Reshaping an antibody against a nucleotidyltransferase domain

The binder covers a patch of helix, strand and loop where arginines lie among hydrophobic side chains. This surface belongs to a nucleotidyltransferase domain-containing protein from Phycisphaerales, and the binder is an antibody Fv with a heavy and a light chain. All structures and binding effects here are computed, and none is measured.

Target: MPADAPSSESIAAFCKRWGIRELWLFGSLARGDSTPGSDADVLAIFEPDATTSTWDWPEMTDELAAIFGRPVDLLSAGVLRNPFRRESIMASRRVLYAA

Starting antibody: VH: EVKLHQSGAELVNPGASVKISCKAPGYTSTNYVMEWVKQRPGHGLEWIGEILLSLGITNYNEKFKDKATFTADTSSNTAYMQLSSLTSDDSAVYYCAKEHFNYWGQGTTVTVSS VL: DIELTQSPSSMYASLGERVTITCKASQDIDGYLNWFQQKPGKSPKTLIYHTSNLADGVPSRFSGSGSGQDYSLIISSLEFEDMGIYYCLQDYGDTLTFGGGTKLELK

Folding the sequences together gives this model.
Amino acid sequence: MPADAPSSESIAAFCKRWGIRELWLFGSLARGDSTPGSDADVLAIFEPDATTSTWDWPEMTDELAAIFGRPVDLLSAGVLRNPFRRESIMASRRVLYAA
Amino acid sequence: EVKLHQSGAELVNPGASVKISCKAPGYTSTNYVMEWVKQRPGHGLEWIGEILLSLGITNYNEKFKDKATFTADTSSNTAYMQLSSLTSDDSAVYYCAKEHFNYWGQGTTVTVSS
Amino acid sequence: DIELTQSPSSMYASLGERVTITCKASQDIDGYLNWFQQKPGKSPKTLIYHTSNLADGVPSRFSGSGSGQDYSLIISSLEFEDMGIYYCLQDYGDTLTFGGGTKLELK
């Protein structure tokens, strides 16, 4: 499935369902240098009062994969503590949803 | 060399709030994560949470979610932690640490009077 | 949360002795285990990051090892300046957790 953008309506509905304040795309898809086999790299920043847990992670990931039409690597904001990962993510990120 | 400077010791009444500052050198980038750590006498270290200064993105330990609030002032390269509704259990030394604990502040002692 | 159990909680050791401190995680943490030293009245100092990498300025008598759930800090030949409290920290999960600490005292 080449470069079809997920609908903003699907992304917004997903984020509202799971209590996500911001959703970022990063990595090869965000840079525009992906291959057909590339995962979508996505980072979620949750609302302070969100009740989402690690038990929800497989379901969220599968829903996003359906929205993107490809596998998704879903990360939390905690990865930003690593300075190398943070620099890489910030350099390529595109904000898909912001509440 | 990065040196972090924390605000001075606080003696406060129960139920009050306190705000601790942690300043990095102004010449360094604000695109970093500041960690906050609690240490009570005779207890070990507890991670309170963290803030990415440039974007204000926070991640809290659930245990401290209703106790601590992180803010930052990027123009002064300073992170803040406010502790609210203080009780004697909040009496501790509080540390900030920068860039995955590579640089630590000197610690701020908070004493909640009885 | 990922719990870390350090052993022993305290110990006495002699100069020149080999010292081993262990840290057991409640789940596989894929090597995301760090070690810190804290001397009385001082801030903690990073010794080892990601299982076995020595932080800058740390003497080569310190080493770390482990995998999965089981990790160790080793001081090959104890020196007087090594007295203090040692903590492990996991950064595999979103919530960081420290071990309970190991107090190392000269015998």

Numbering runs sequentially along each chain and follows no antibody scheme. Antibody residues are marked heavy or light, and unmarked residues are the target's. Each candidate is made from the incumbent, the best design so far, and compared with it.

The first candidate changes heavy leucine 52 to isoleucine in CDR-H2, where the leucine rests against Arg86. Following this mutation, the antibody is predicted to bind more weakly. No reliable pose emerges, though branching closer to the backbone may fit poorly here.

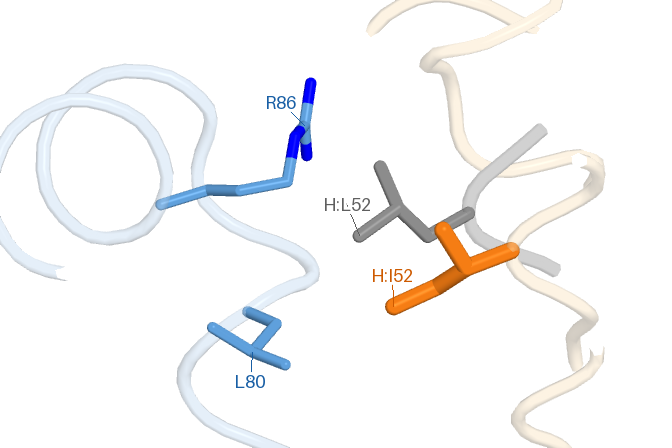
Heavy leucine 52 to isoleucine near Leu80 and Arg86, with the old side chain gray, the new one orange and the target's residues blue. Dashes in these pictures mark polar contacts in a single prediction; some don't hold up in repeat predictions, and the text doesn't count them.

Next come heavy valine 33 to asparagine, light aspartate 94 to asparagine and light leucine 96 to tyrosine. The valine (CDR-H1) and leucine (CDR-L3) pack against Arg81, while the aspartate (CDR-L3) hydrogen-bonds to Ser76 and, through its backbone, to Arg81. Swap these in and the expected result is a far weaker binder. Its placement is uncertain, but disturbing three neighbors of Arg81 at once is a plausible cause.

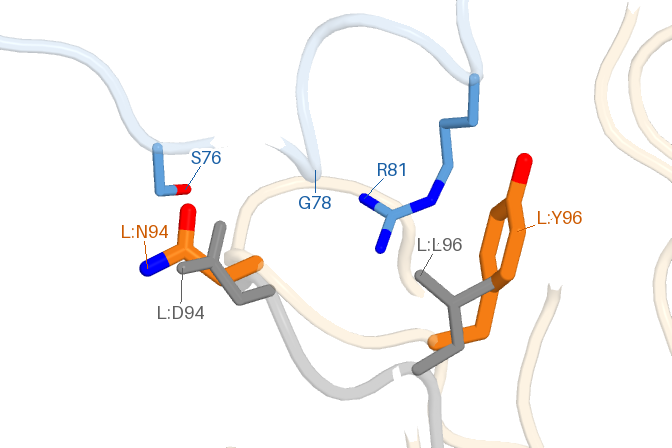
Light aspartate 94 to asparagine and light leucine 96 to tyrosine, overlaid on the earlier pose near Ser76, Gly78 and Arg81.

Another candidate takes heavy asparagine 59 to tryptophan, at a CDR-H2 position that only grazes Gly78 and Arg81. What this does to predicted binding is strengthen it greatly, and it becomes the incumbent. The tryptophan packs against both residues, probably because a broad ring suits the exposed backbone of glycine and the long side chain of arginine. Elsewhere some packing is lost, but heavy Leu52 reaches Leu80 and light Asp94 gains a salt bridge to Arg81.

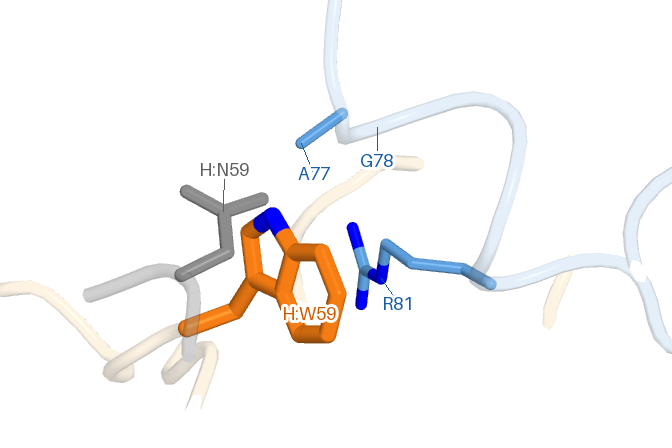
Heavy asparagine 59 to tryptophan beside Ala77, Gly78 and Arg81.

Heavy glutamate 50 to proline, heavy leucine 52 to threonine and light aspartate 94 to asparagine follow together. Both acids form salt bridges with Arg81, and the leucine lies against Leu80 and Arg86. The computed verdict is strongly unfavorable. There is no dependable pose, though losing two negative charges beside Arg81 could be costly, as could proline's backbone constraints.

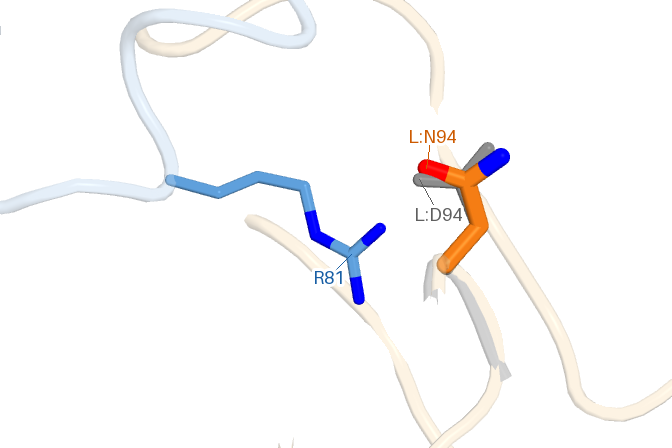
Light aspartate 94 to asparagine, overlaid on the earlier pose near Arg81.

The next set is heavy serine 54 to lysine, heavy tryptophan 59 to asparagine and heavy histidine 100 to proline. The serine has no lasting contact, the tryptophan covers Gly78 and Arg81, and the histidine, in CDR-H3, now rests on Pro83. The model suggests these leave affinity lower than before. The lysine only brushes Met90, the proline makes no stable contact, and the asparagine gives up the ring's packing. That reversal likely contributes, although it is not isolated here.

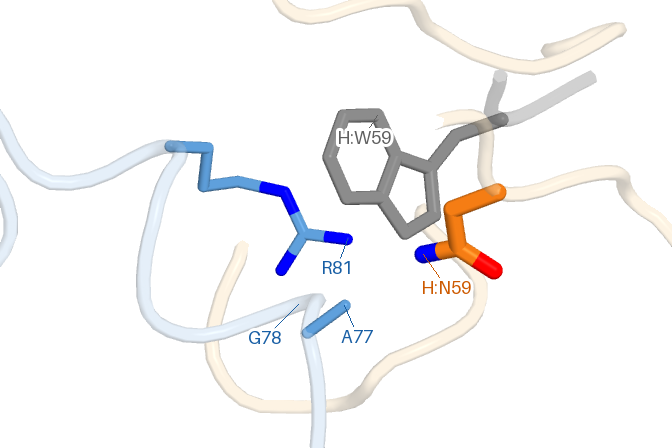
Heavy tryptophan 59 to asparagine beside Ala77, Gly78 and Arg81.

A single mutation takes heavy valine 33 to tryptophan, where the valine now just grazes Arg86. It appears to impair modelled binding severely. No trustworthy pose results, so it is only a guess that the present neighbors leave the ring too little room.

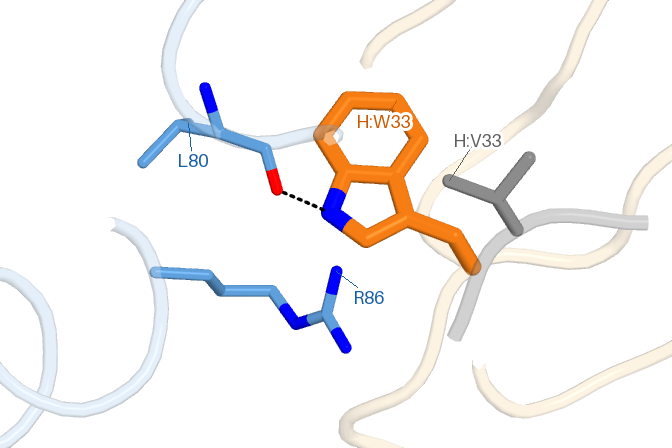
Heavy valine 33 to tryptophan near Leu80 and Arg86.

Heavy tyrosine 32 to aspartate, heavy leucine 52 to arginine and heavy glutamate 99 to aspartate all border Arg86. The tyrosine brushes it, the leucine packs against it and Leu80, and the CDR-H3 glutamate forms a salt bridge with it. Following these mutations, predicted binding is much weaker. The pose is unresolved, but the new arginine might repel Arg86, and the shorter acid at heavy 99 might fall short of it.

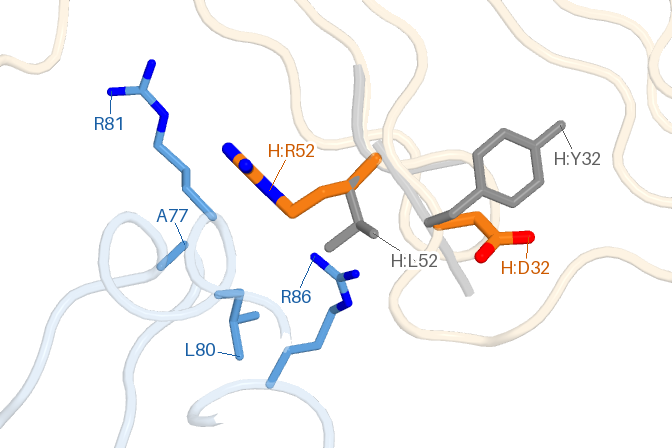
Heavy leucine 52 to arginine and heavy tyrosine 32 to aspartate, overlaid on the earlier pose near Ala77, Leu80, Arg81 and Arg86.

Heavy histidine 100 to methionine replaces the ring lying against Pro83. Swap it in and the antibody ends up a stronger predicted binder, and the new incumbent. The methionine hardly touches Pro83, so the contacts do not explain the gain.

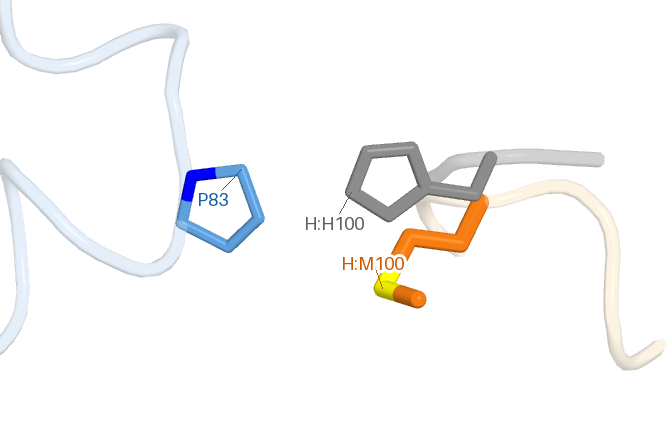
Heavy histidine 100 to methionine beside Pro83.

Heavy glycine 56 to histidine alters a CDR-H2 position with no persistent contact. Its computed effect is to leave binding about as is, and the incumbent stays. The histidine merely skims Arg21, probably too lightly to matter.

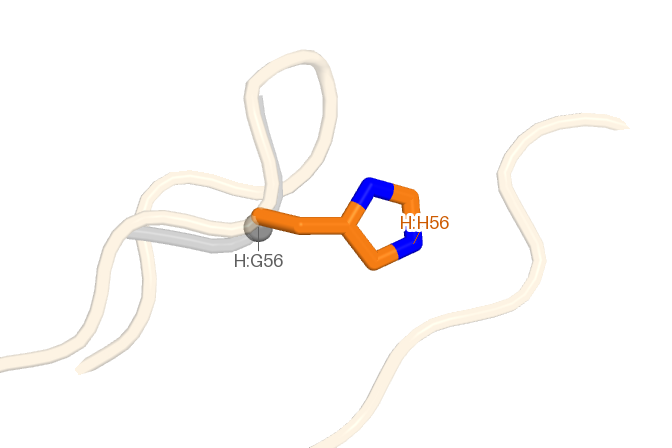
Heavy glycine 56 to histidine, with no target residue close enough to draw.

Heavy valine 33 to tryptophan returns, now alongside heavy Met100, with the valine still grazing Arg86. The prediction is strongly unfavorable. Again no pose is credible, so the methionine does not seem to help accommodate the ring.

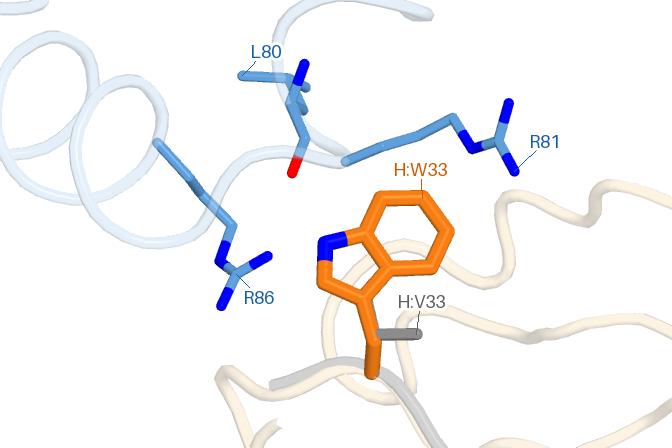
Heavy valine 33 to tryptophan, overlaid on the earlier pose near Leu80, Arg81 and Arg86.

Heavy tryptophan 59 to phenylalanine shrinks the ring covering Gly78 and Arg81. The model suggests this lowers affinity. Phenylalanine keeps Arg81 but loses Gly78, so in these surroundings it seems too small to span both.

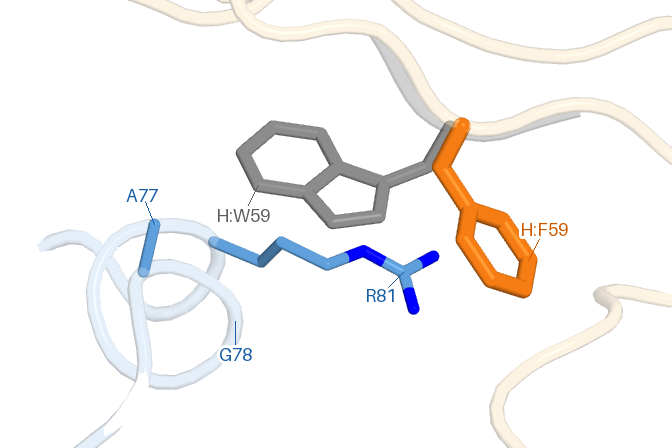
Heavy tryptophan 59 to phenylalanine beside Ala77, Gly78 and Arg81.

The next candidate combines heavy leucine 52 to glutamine, heavy isoleucine 57 to valine and heavy tryptophan 59 to aspartate. In order, these CDR-H2 residues pack against Leu80 and Arg86, Ile45 and Ala77, and Gly78 and Arg81. The set appears to impair predicted binding badly. The glutamine moves to Ala77 and hydrogen-bonds to its backbone, the valine makes only glancing contacts, and the aspartate takes a salt bridge to Arg81 while light Asp94 loses its own. The new polar bonds apparently cannot replace the hydrophobic packing.

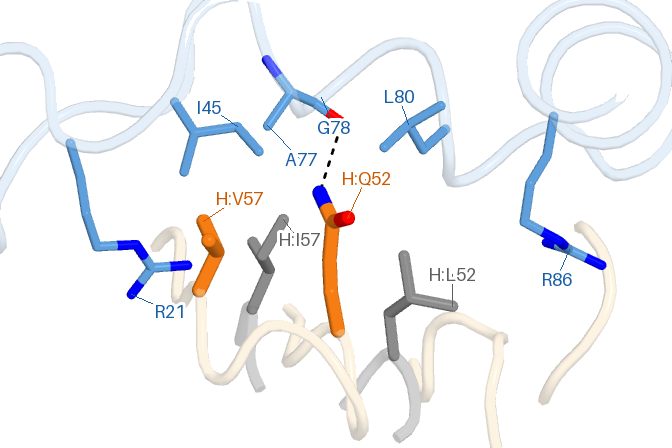
Heavy leucine 52 to glutamine and heavy isoleucine 57 to valine among Arg21, Ile45, Ala77, Gly78, Leu80 and Arg86.

Heavy valine 33 to tryptophan, heavy glutamate 50 to aspartate and heavy tryptophan 59 to phenylalanine now arrive together. The valine grazes Arg86, the glutamate pairs with Arg81, and the outgoing tryptophan covers Gly78 and Arg81. Following these mutations, the antibody is predicted to bind more strongly, and all three pass into the incumbent.

Heavy Trp33 packs against Leu80 and Arg81 and hydrogen-bonds to the Leu80 backbone. Heavy Asp50 keeps the salt bridge, and heavy Phe59 spans Ala77, Gly78 and Arg81. Heavy Met100 also reaches Arg81, while light Asp94 trades its salt bridge for a hydrogen bond to Ser76. Both aromatic mutations fared worse alone, so the gain seems to depend on the combination, perhaps because smaller residues at heavy 50 and 59 make room for the tryptophan.

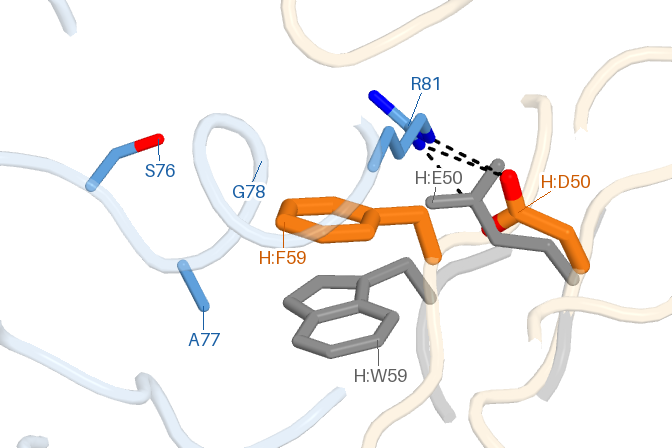
Heavy tryptophan 59 to phenylalanine and heavy glutamate 50 to aspartate near Ser76, Ala77, Gly78 and Arg81, with the old binder overlaid on the new pose.

Light aspartate 94 to lysine reverses the charge of a residue that hydrogen-bonds to Ser76 and, by its backbone, to Arg81. Swap it in and the modelled antibody ends up a far weaker binder. The backbone bond survives but the Ser76 bond goes, and a positive charge near Arg81 probably adds repulsion.

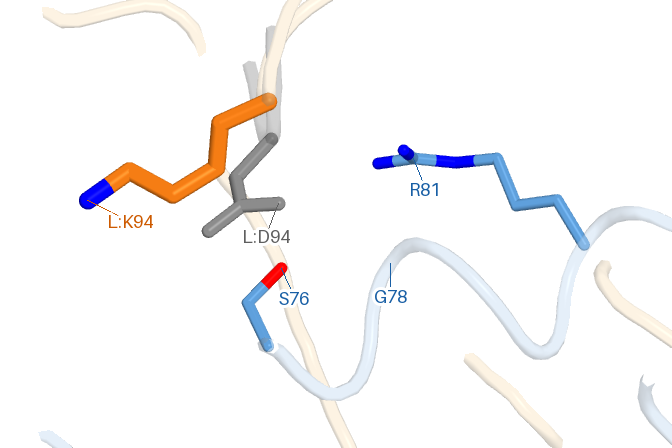
Light aspartate 94 to lysine beside Ser76, Gly78 and Arg81.

Heavy tryptophan 33 to isoleucine removes the ring that engages Leu80 and Arg81. What this does to predicted binding is weaken it sharply. Isoleucine packs only against Arg81 and has no side-chain donor for the Leu80 backbone, while heavy Met100 loses Arg81 and light Asp94 loses Ser76. With these neighbors, the tryptophan seems to anchor the site.

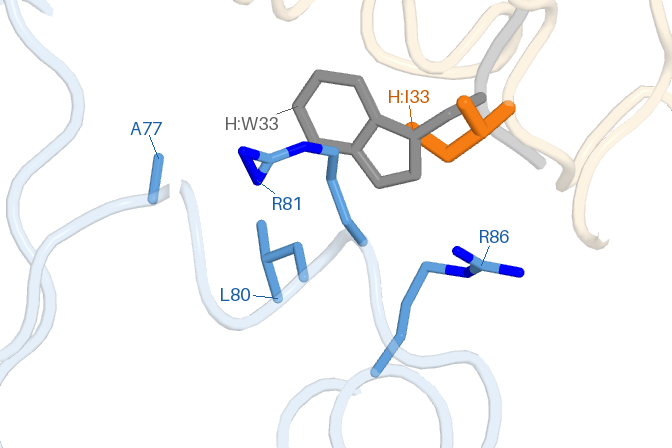
Heavy tryptophan 33 to isoleucine among Ala77, Leu80, Arg81 and Arg86.

Another candidate joins heavy leucine 55 to phenylalanine, heavy isoleucine 57 to leucine and heavy glutamate 99 to aspartate. The CDR-H2 leucine rests on Trp24 and Met90, the isoleucine rests on Trp24 and Ile45, and the glutamate pairs with Arg86. The computed outcome is strongly unfavorable. The phenylalanine shifts to Glu22 and Ile45, the new leucine makes only faint contacts, and the aspartate loses the salt bridge. Shape and reach both seem to matter, though the individual costs cannot be separated.

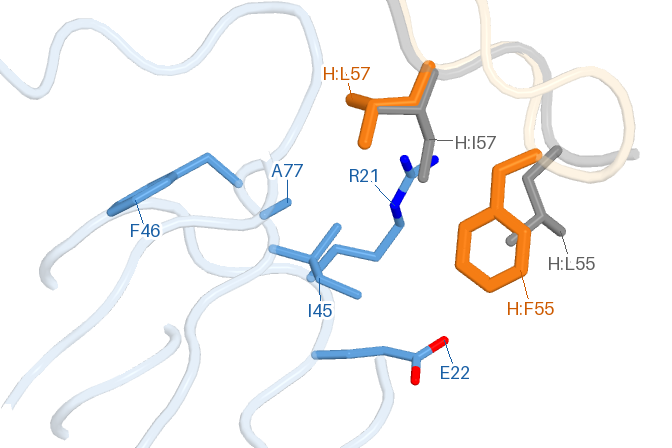
Heavy leucine 55 to phenylalanine and heavy isoleucine 57 to leucine near Arg21, Glu22, Ile45, Phe46 and Ala77, with the old binder overlaid on the new pose.

The best design overall carries heavy Trp33, Asp50, Phe59 and Met100, with the light chain unchanged. It is predicted to bind far better than the starting antibody, with a confidently modelled interface.

Final antibody: VH: EVKLHQSGAELVNPGASVKISCKAPGYTSTNYWMEWVKQRPGHGLEWIGDILLSLGITFYNEKFKDKATFTADTSSNTAYMQLSSLTSDDSAVYYCAKEMFNYWGQGTTVTVSS VL: DIELTQSPSSMYASLGERVTITCKASQDIDGYLNWFQQKPGKSPKTLIYHTSNLADGVPSRFSGSGSGQDYSLIISSLEFEDMGIYYCLQDYGDTLTFGGGTKLELK

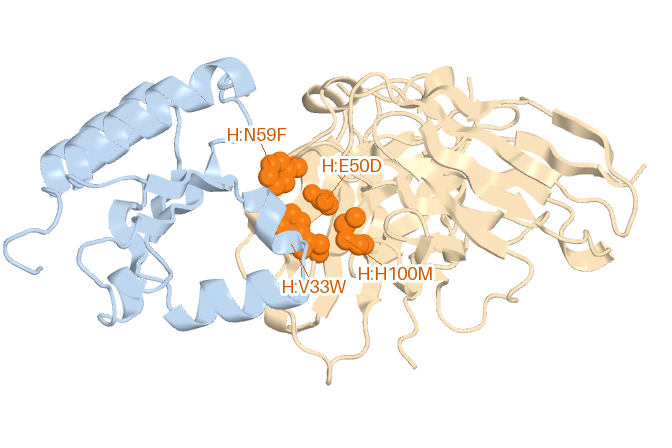
The whole final complex, with the target pale blue, the binder pale orange and side chains that differ from the start as orange spheres.

The predictions favor a binder that surrounds Arg81, with packing from heavy Trp33, Phe59 and Met100, a salt bridge from heavy Asp50, and hydrogen bonds to it and Ser76 from light Asp94. Heavy 59 wants an aromatic ring over Gly78: tryptophan alongside heavy Val33 and Glu50, or phenylalanine alongside heavy Trp33 and Asp50. They also favor keeping the long acid of heavy Glu99 at Arg86, leucine at heavy 52, and aliphatic heavy Leu55 and Ile57 against Trp24, Ile45 and Met90, though much of that evidence comes from combined mutations. They disfavor positive charge beside Arg81, trading CDR-H2 packing for polar contacts, and placing tryptophan at heavy 33 without adjusting its neighbors.